Scientist: The target is an ArsR family transcriptional regulator from Duganella: MKTLTTITTCDEDQFIQYSRRVARLIDQGSELPEESHIMFGDPADLLKLLRADNRALFSAIKDHPGSVSDIAEHLQRQPNAVQRDINELERFGIVAIEKRLIPDHGYVEEVHLTAKRFKLEADLI

The starting nanobody, numbered sequentially along its chain: QVQLQESGGGLVQAGGSLRLSCAASGNRNYSTQKGWYRQAPGKEREFVAAIMFPPTLPYADSVKGRFTISRDNAKNTVYLQMNSLKPEDTAVYYCASAMGTYWGQGTQVTVSS

Predicted complex (target, then binder):
């Protein structure tokens, strides 16, 4: 789990420049930063993270990592809606879903955050 | 933990094609952002191609029009289709996820003239 993930916007050129910086650090034998970045090409996707339901969802996952059903119960939300939101956060890399095989029960899923802190940055111009 | 495994490298004649695969294992639900890098002997590791969030697929200028990155979400696998290969494409090719947080061990591509 990362200490900090920065969520921001970037265009293709910025993405490539960041990728070159990471490659240079590896070639120099430098330790990679504890920080990681999640970069959106479309600011509209970034705005989806600011929905009030997502803020409550982040807090619930942070405090009570667990199944979608447990998280939905905590939030008093429909499990299907919570599942949909969690799947989106997973695609962005903000949450991870770990499957554990439990004998006689099959797979159990646990939802958890991928970083201790998330910082959102955006340049409006 | 995410583990990345590249495959599909090998020896090919100039003008030929290869398809690299990068399979992710461990946590099946890791970030969709993945990319390919390469390192030729005596050179710095360089960016090749990546999948950002749709629809953005950046490519290095040296491979545009020849290489195509794609993804099979069901298999959690990213592909790099390399066409019209040149000797200067000879390198170890690395898969990376989450903007370089996790790296594979690399697969050798050798393009002979």
């Amino acid at each position: 789990m990362k200490t900090l993930t920065t969520i921001t916007t970037c265009d293709e050129d910025q993405f490539i420049q960041y990728s070159r910086r990471v490659a240079r650090l590896i070639d120099q034998g430098s330790e990679l930063p504890e920080e990681s970045h999640i970069m959106f090409g479309d600011p509209a996707d970034l705005l989806k993270l600011l929905r009030a339901d997502n803020r409550a969802l982040f807090s619930a996952i942070k405090d009570h990592p667990g199944s979608v059903s447990d998280i939905a119960e905590h939030l008093q939300r429909q499990p299907n809606a919570v599942q949909r939101d969690i799947n989106e956060l997973e695609r962005f890399g903000i949450v991870a879903i770990e499957k554990r095989l439990i004998p006689d029960h099959g797979y159990v899923e646990e939802v958890h955050l991928t970083a201790k802190r998330f910082k959102l940055e955006a340049d409006l111009i | 933990q995410v583990q990345l495994q590249e495959s599909g490298g090998g020896l090919v004649q100039a003008g030929g094609s290869l398809r690299l695969s990068c399979a992710a294992s461990g946590n099946r639900n890791y970030s969709t952002q993945k990319g390919w890098y390469r390192q030729a002997p005596g050179k710095e590791r360089e960016f090749v191609a990546a999948i950002m969030f749709p629809p953005t697929l950046p490519y290095a200028d040296s491979v545009k029009g020849r290489f195509t990155i794609s993804r099979d979400n069901a298999k959690n696998t990213v592909y790099l289709q390399m066409n019209s290969l040149k000797p200067e494409d000879t390198a170890v090719y690395y898969c990376a996820s989450a903007m370089g947080t996790y790296w594979g061990q690399g697969t050798q591509v050798t393009v002979s003239s």

Colleague: Every structure here, and every gain, loss or tie, is computed rather than measured.

Scientist: What does M52L do? The binder's Met52, in CDR2, rests against target Phe15.

Colleague: It is predicted to bind better and becomes the reference. Leucine keeps the Phe15 contact while the pose shifts, bringing CDR3 against target Glu34 and taking binder Thr32 off target Arg91. A shorter, less flexible hydrophobic side chain may seat better here.

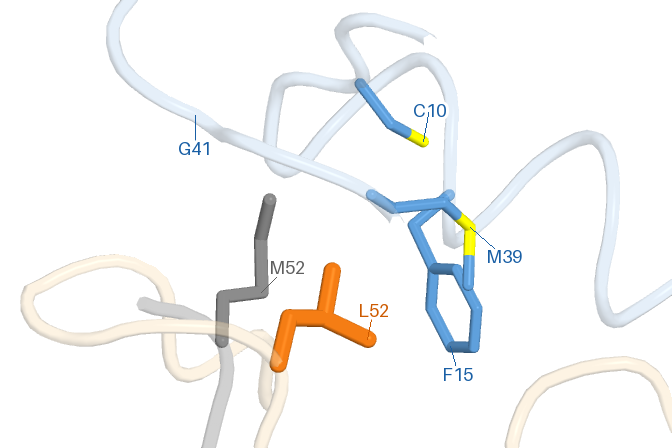
M52L beside target Phe15 and Met39, with the old side chain gray, the new one orange and target residues blue. These views use one predicted model apiece and draw its polar contacts as dashes; the description keeps to bonds found in a majority of the models.

Scientist: And T101Y? In CDR3, Thr101 touches target Glu34.

Colleague: That is predicted to be damaging. Tyrosine reaches along the target's Leu32 to Ser36 loop and hydrogen-bonds to its backbone, but binder Tyr102 loses Glu34 and binder Trp103 loses Val22. The ring probably displaces its neighbors.

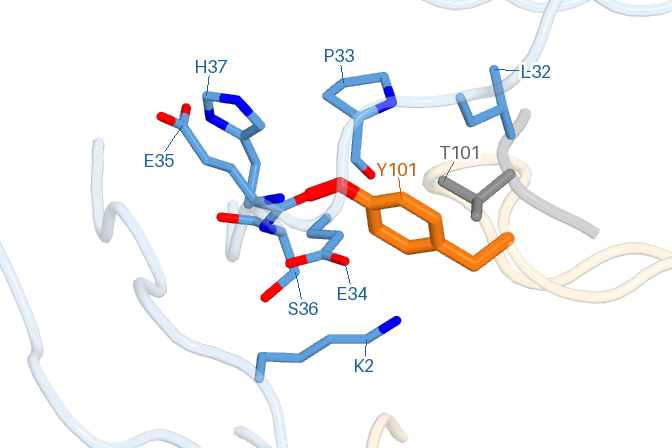
T101Y with the target loop from Leu32 to Ser36.

Scientist: What about F53P with A98I? Binder Phe53 lies against target Ile38, Phe40, Arg91 and Phe92, and Ala98, in CDR3, against Phe15.

Colleague: The variant is predicted to bind far worse, with no reliable placement on the target. Either substitution could be responsible.

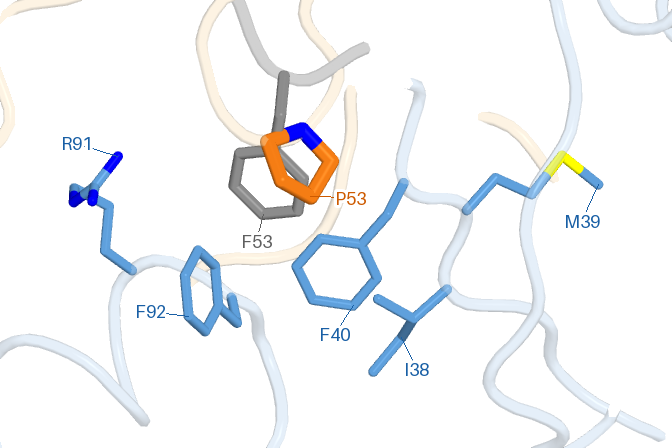
F53P among target Ile38, Phe40, Arg91 and Phe92.

Scientist: Suppose we combine Y30Q, L52W and Y102W. The binder's Tyr30 has no consistent contact, Leu52 meets target Phe15, and Tyr102 hydrogen-bonds to target Glu34.

Colleague: Together they are predicted to be very damaging, and no dependable complex emerges. Tryptophan may be too large beside Phe15, though the substitutions cannot be separated.

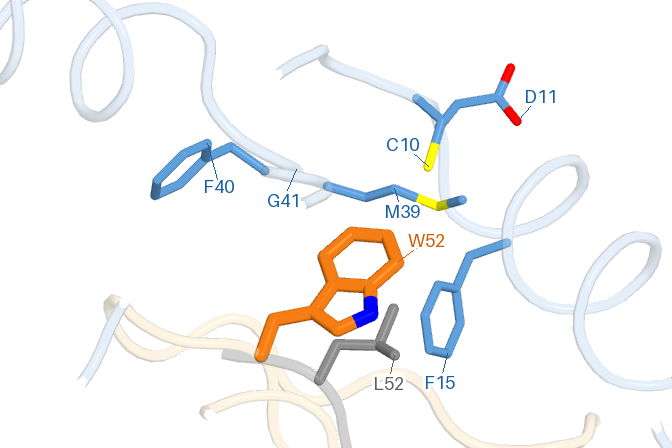
L52W near target Phe15, Met39 and Phe40.

Scientist: How do N29S and T56R fare? Asn29, in CDR1, touches target Lys2, and Thr56, in CDR2, touches target Gly41.

Colleague: Predicted binding is much worse, and the pose is unresolved. A long arginine might fit poorly where threonine meets the target's main chain, but that is conjecture.

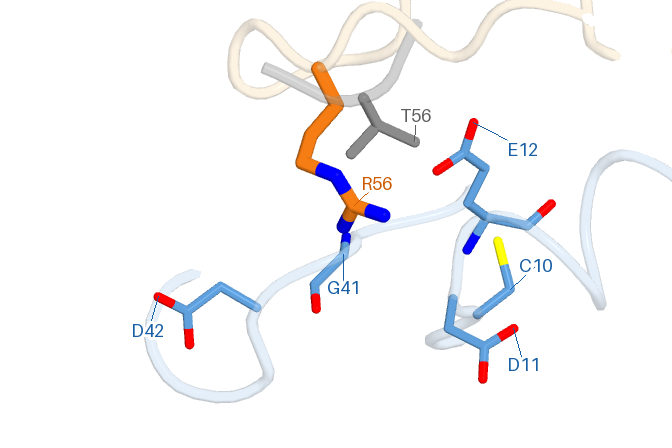
T56R near target Glu12, Gly41 and Asp42.

Scientist: Take Y30S with G100Y. Binder Tyr30 has no regular partner, and Gly100, in CDR3, only grazes target Val22, Ile26 and Leu32.

Colleague: The pair is predicted to bind worse. Ser30 finds no partner either. Tyr100 meets target Tyr18 and Val22 and hydrogen-bonds to Ser19, but the pose shifts, costing binder Ala98 its Phe15 contact and binder Met99 its backbone bond to Tyr18. Making room for the ring may be the cause.

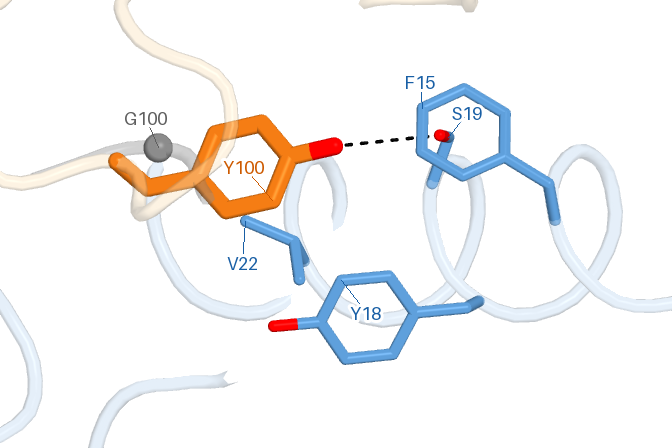
G100Y near target Tyr18, Ser19 and Val22, with the old binder laid onto the new pose.

Scientist: What if F53P comes alone, replacing the ring that lies against target Ile38, Phe40, Arg91 and Phe92?

Colleague: It is predicted to be severely damaging, leaving no credible pose, so it could account for the earlier result with A98I. Proline restricts the backbone and lacks an amide hydrogen, which probably suits this stretch of CDR2 poorly.

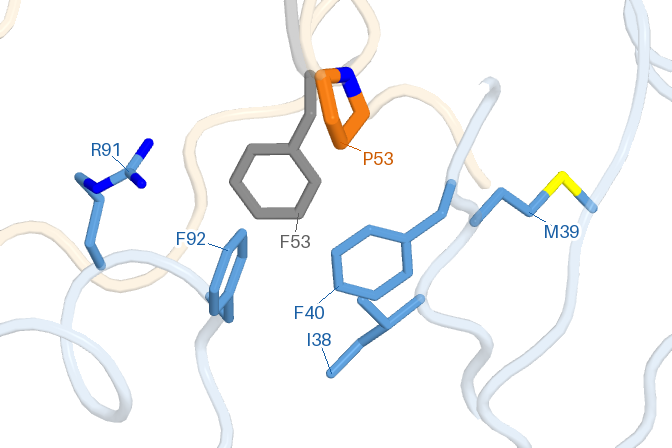
F53P alone, beside target Ile38, Met39, Phe40 and Phe92.

Scientist: And R28K with F53Q? Arg28, in CDR1, has no lasting contact in the reference, and Phe53 occupies that same patch.

Colleague: This variant is predicted to be advantageous and becomes the reference. Lys28 forms a salt bridge with target Glu98. Gln53 retains contact with target Ile38, Phe40 and Phe92 and bonds backbone to backbone with Met39. Binder Gln33 and Thr56 gain bonds to the backbone of target His37 and Gly41. Closer pairing along this target strand may explain the gain.

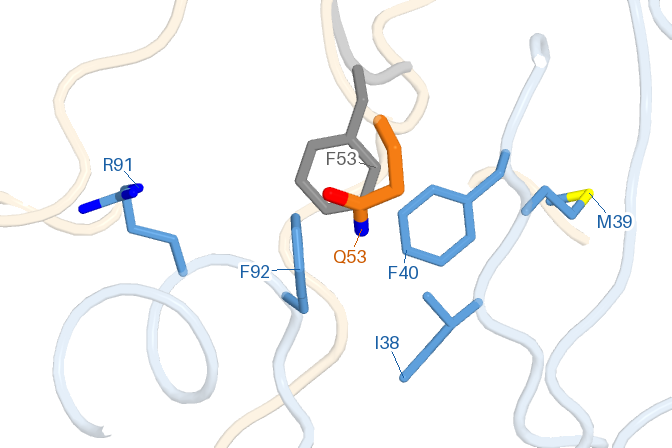
F53Q against target Ile38, Met39, Phe40 and Phe92.

Scientist: Then what does K28I do, given Lys28's salt bridge to target Glu98?

Colleague: It is predicted to be tolerated, with about the same outcome, so the reference keeps lysine. Isoleucine makes no persistent contact. The bridge therefore seems dispensable, pointing to F53Q as the likelier source of the previous gain.

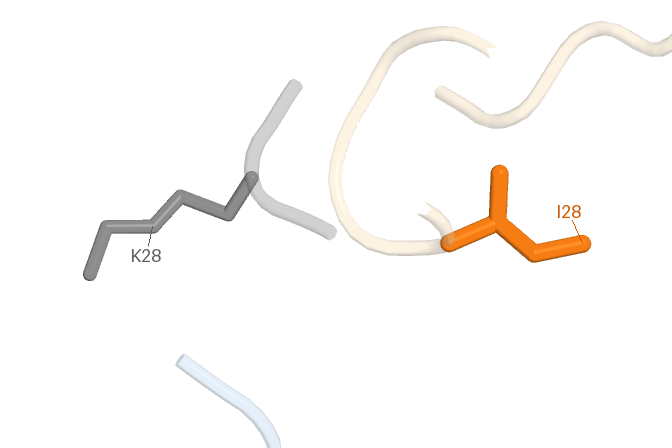
K28I, with the old binder laid onto the new pose and no target residue close enough to draw.

Scientist: Consider P54D with M99N. Binder Pro54 skims target Asp45, while Met99 touches target His37 and Met39 and bonds through its backbone to Tyr18.

Colleague: They are predicted to bind worse. Asp54 meets target Phe40 and bonds to the backbone of Gly41 and Asp42, but sits near the like-charged Asp45. Asn99 keeps the Tyr18 bond and adds one to target Glu35's backbone, yet leaves His37 and Met39. Either charge repulsion or lost hydrophobic contact could be the cost.

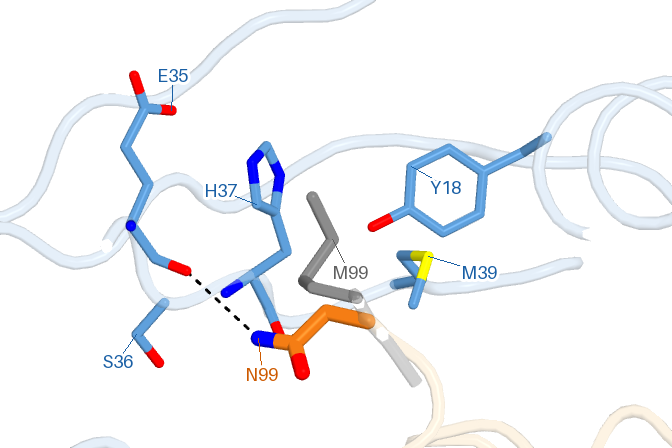
M99N near target Tyr18, Glu35, His37 and Met39.

Scientist: What about G100W alone, where the binder's glycine brushes target Val22, Ile26 and Leu32?

Colleague: The prediction is far worse binding, with no trustworthy arrangement. Taken with the tyrosine variant, this suggests there is little room for a ring, or that CDR3 needs glycine's flexibility.

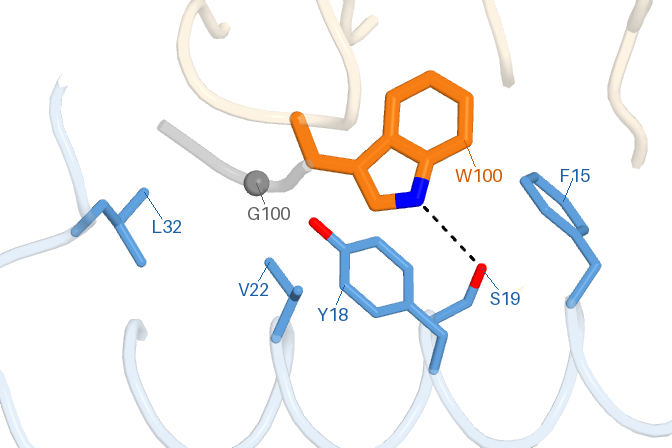
G100W near target Tyr18, Val22 and Leu32.

Scientist: How about S31G, A50T and T56A? Binder Ser31 has no stable contact, Ala50 touches target Phe15, and Thr56 bonds to target Gly41's backbone.

Colleague: That set is predicted to be highly damaging, and the binder finds no convincing position. Losing the hydroxyl at 56 or crowding Phe15 could matter, but neither is isolated.

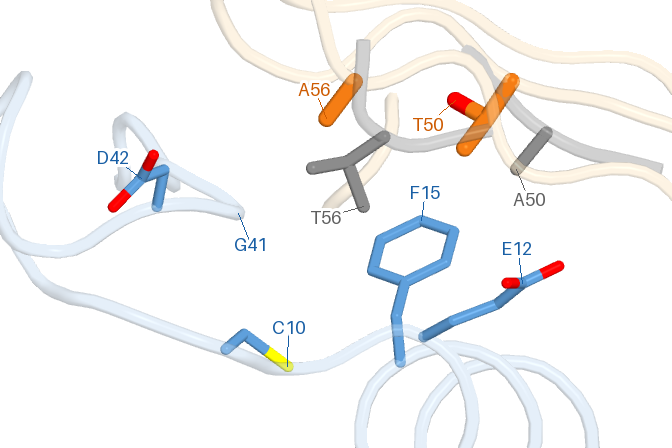
T56A and A50T near target Phe15, Gly41 and Asp42.

Scientist: And L57I with T101I? Leu57, in CDR2, hardly reaches target Glu12. Thr101 touches target Glu34 and bonds to Pro33's backbone.

Colleague: These are predicted to bind far worse. Ile57 has no regular contact, and Ile101 only skims the target loop, without the bond. Binder Gln33 also loses its bond to His37. Threonine's hydroxyl may help anchor CDR3, though L57I could contribute.

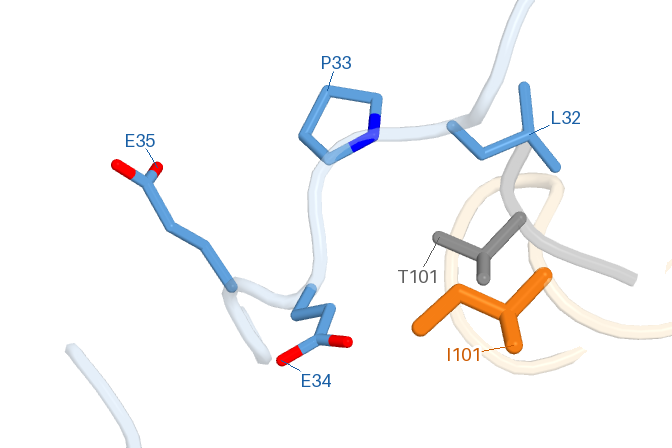
T101I beside target Leu32, Pro33, Glu34 and Glu35.

Scientist: What if L57I, at that slight Glu12 contact, accompanies Q53D? Binder Gln53 lies along target Ile38, Met39, Phe40 and Phe92, with a backbone bond to Met39.

Colleague: Heavy damage is predicted. Ile57 remains marginal, while Asp53 loses the bond and most of its contact. A short, charged side chain probably suits this hydrophobic patch badly. However, both L57I variants fare poorly, so branching at 57 may itself disturb CDR2.

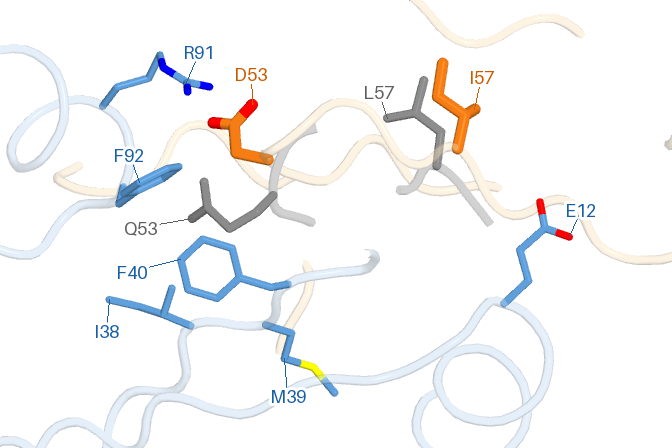
Q53D and L57I with target Glu12, Met39, Phe40 and Arg91.

Scientist: Take L52I, P55I and T56S, all in CDR2. Leu52 contacts target Phe15 and Met39, Pro55 grazes Glu12 and Asp45, and Thr56 bonds to Gly41.

Colleague: The trio is predicted to bind much worse, with no well-defined pose. Two substitutions are conservative, but together the three may reshape the loop. There are no contacts to tell us which matters.

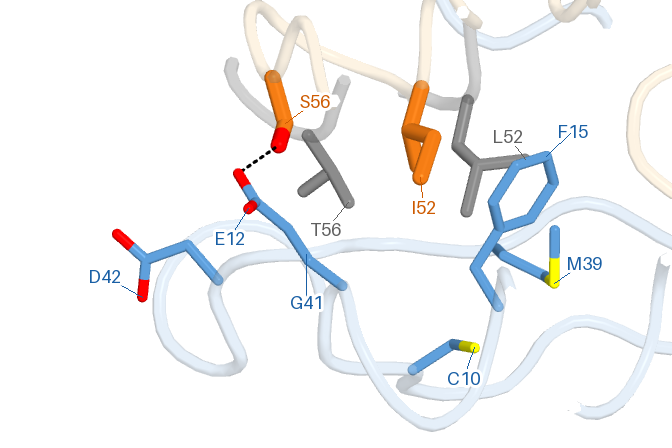
L52I and T56S near target Phe15, Met39 and Gly41.

Scientist: What about N29S, P54D and P58I? Binder Asn29 now has no consistent partner, Pro54 skims target Asp45, and Pro58 rests on target Glu12, Phe15 and Ile16.

Colleague: This variant is predicted to bind far better and becomes the reference. Ser29 has no regular contact, and Ile58 covers the same three helix residues. Asp54 again bonds to the backbone of target Gly41 and Asp42, despite nearby Asp45. In CDR1, Tyr30 gains target Gly93 and Ser31 bonds to target Glu35. Isoleucine may fill the hydrophobic surface better or free the loop. Still, N29S and P54D each appeared in a poorer variant, and no single substitution can take the credit.

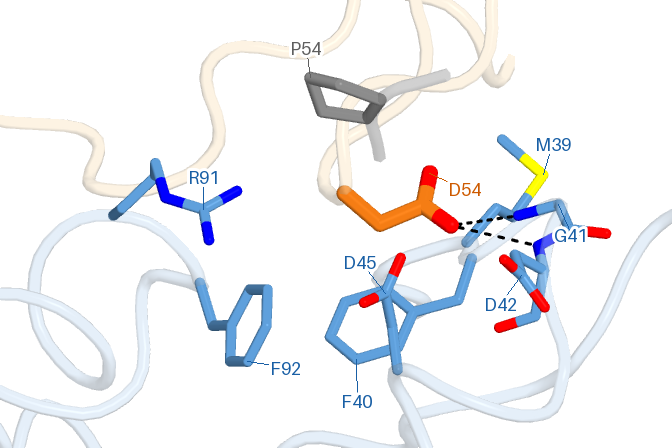
P54D beside target Phe40, Gly41, Asp42 and Asp45.

Scientist: And M99L? Binder Met99 touches target Glu35, Ser36 and His37, with its backbone bonded to Tyr18.

Colleague: It is predicted to be tolerated, with little change, and the reference stays. Leucine keeps that bond and contacts target Tyr18, Glu35, His37 and Met39, while binder Ser31 and Ser97 lose their bonds to Glu35. Either hydrophobic side chain seems to serve.

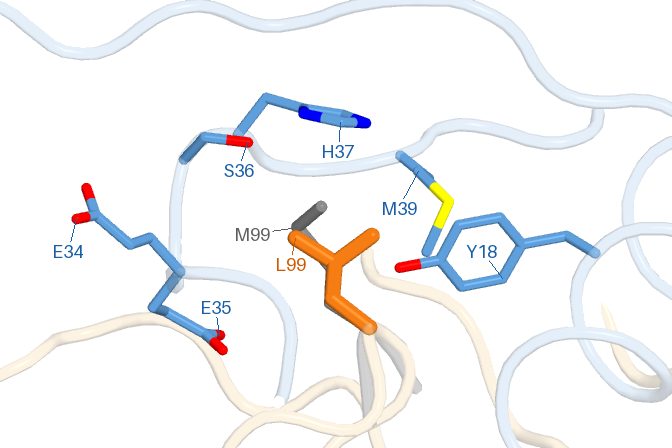
M99L near target Tyr18, Glu35, His37 and Met39.

Scientist: Which design comes out best overall?

Colleague: The one carrying R28K, N29S, M52L, F53Q, P54D and P58I, which is predicted to bind far better than the start.

Its sequence is: QVQLQESGGGLVQAGGSLRLSCAASGNKSYSTQKGWYRQAPGKEREFVAAILQDPTLIYADSVKGRFTISRDNAKNTVYLQMNSLKPEDTAVYYCASAMGTYWGQGTQVTVSS

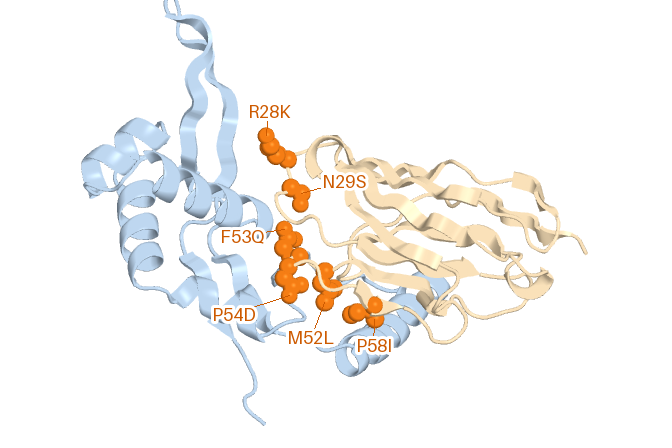
The final complex, with the target pale blue, the binder pale orange and side chains that differ from the start as orange spheres.

Scientist: So what does this target want from a binder?

Colleague: The predictions favor hydrophobic cover for the target helix around Phe15, supplied by binder Phe47, Ala50, Leu52, Ile58 and Ala98. Farther along that helix, framework Tyr37 and Trp103 meet target Val22, while Gln39 and Arg45 bond to target Asp27, although those positions are never varied.

They also favor hydrogen bonds to the target backbone from His37 to Asp42, made by binder Gln33, Gln53, Asp54 and Thr56. In CDR3, they favor methionine or leucine at 99, glycine at 100, and a small, polar threonine at 101 against the target's Pro33 to Glu35 loop. The charge at binder position 28 appears optional.

The clearest things to avoid are proline at binder position 53, tryptophan at 100 and tyrosine at 101. Aspartate at 53, isoleucine at 57 and replacements for Thr56 are also suspect, though they appear only in combinations.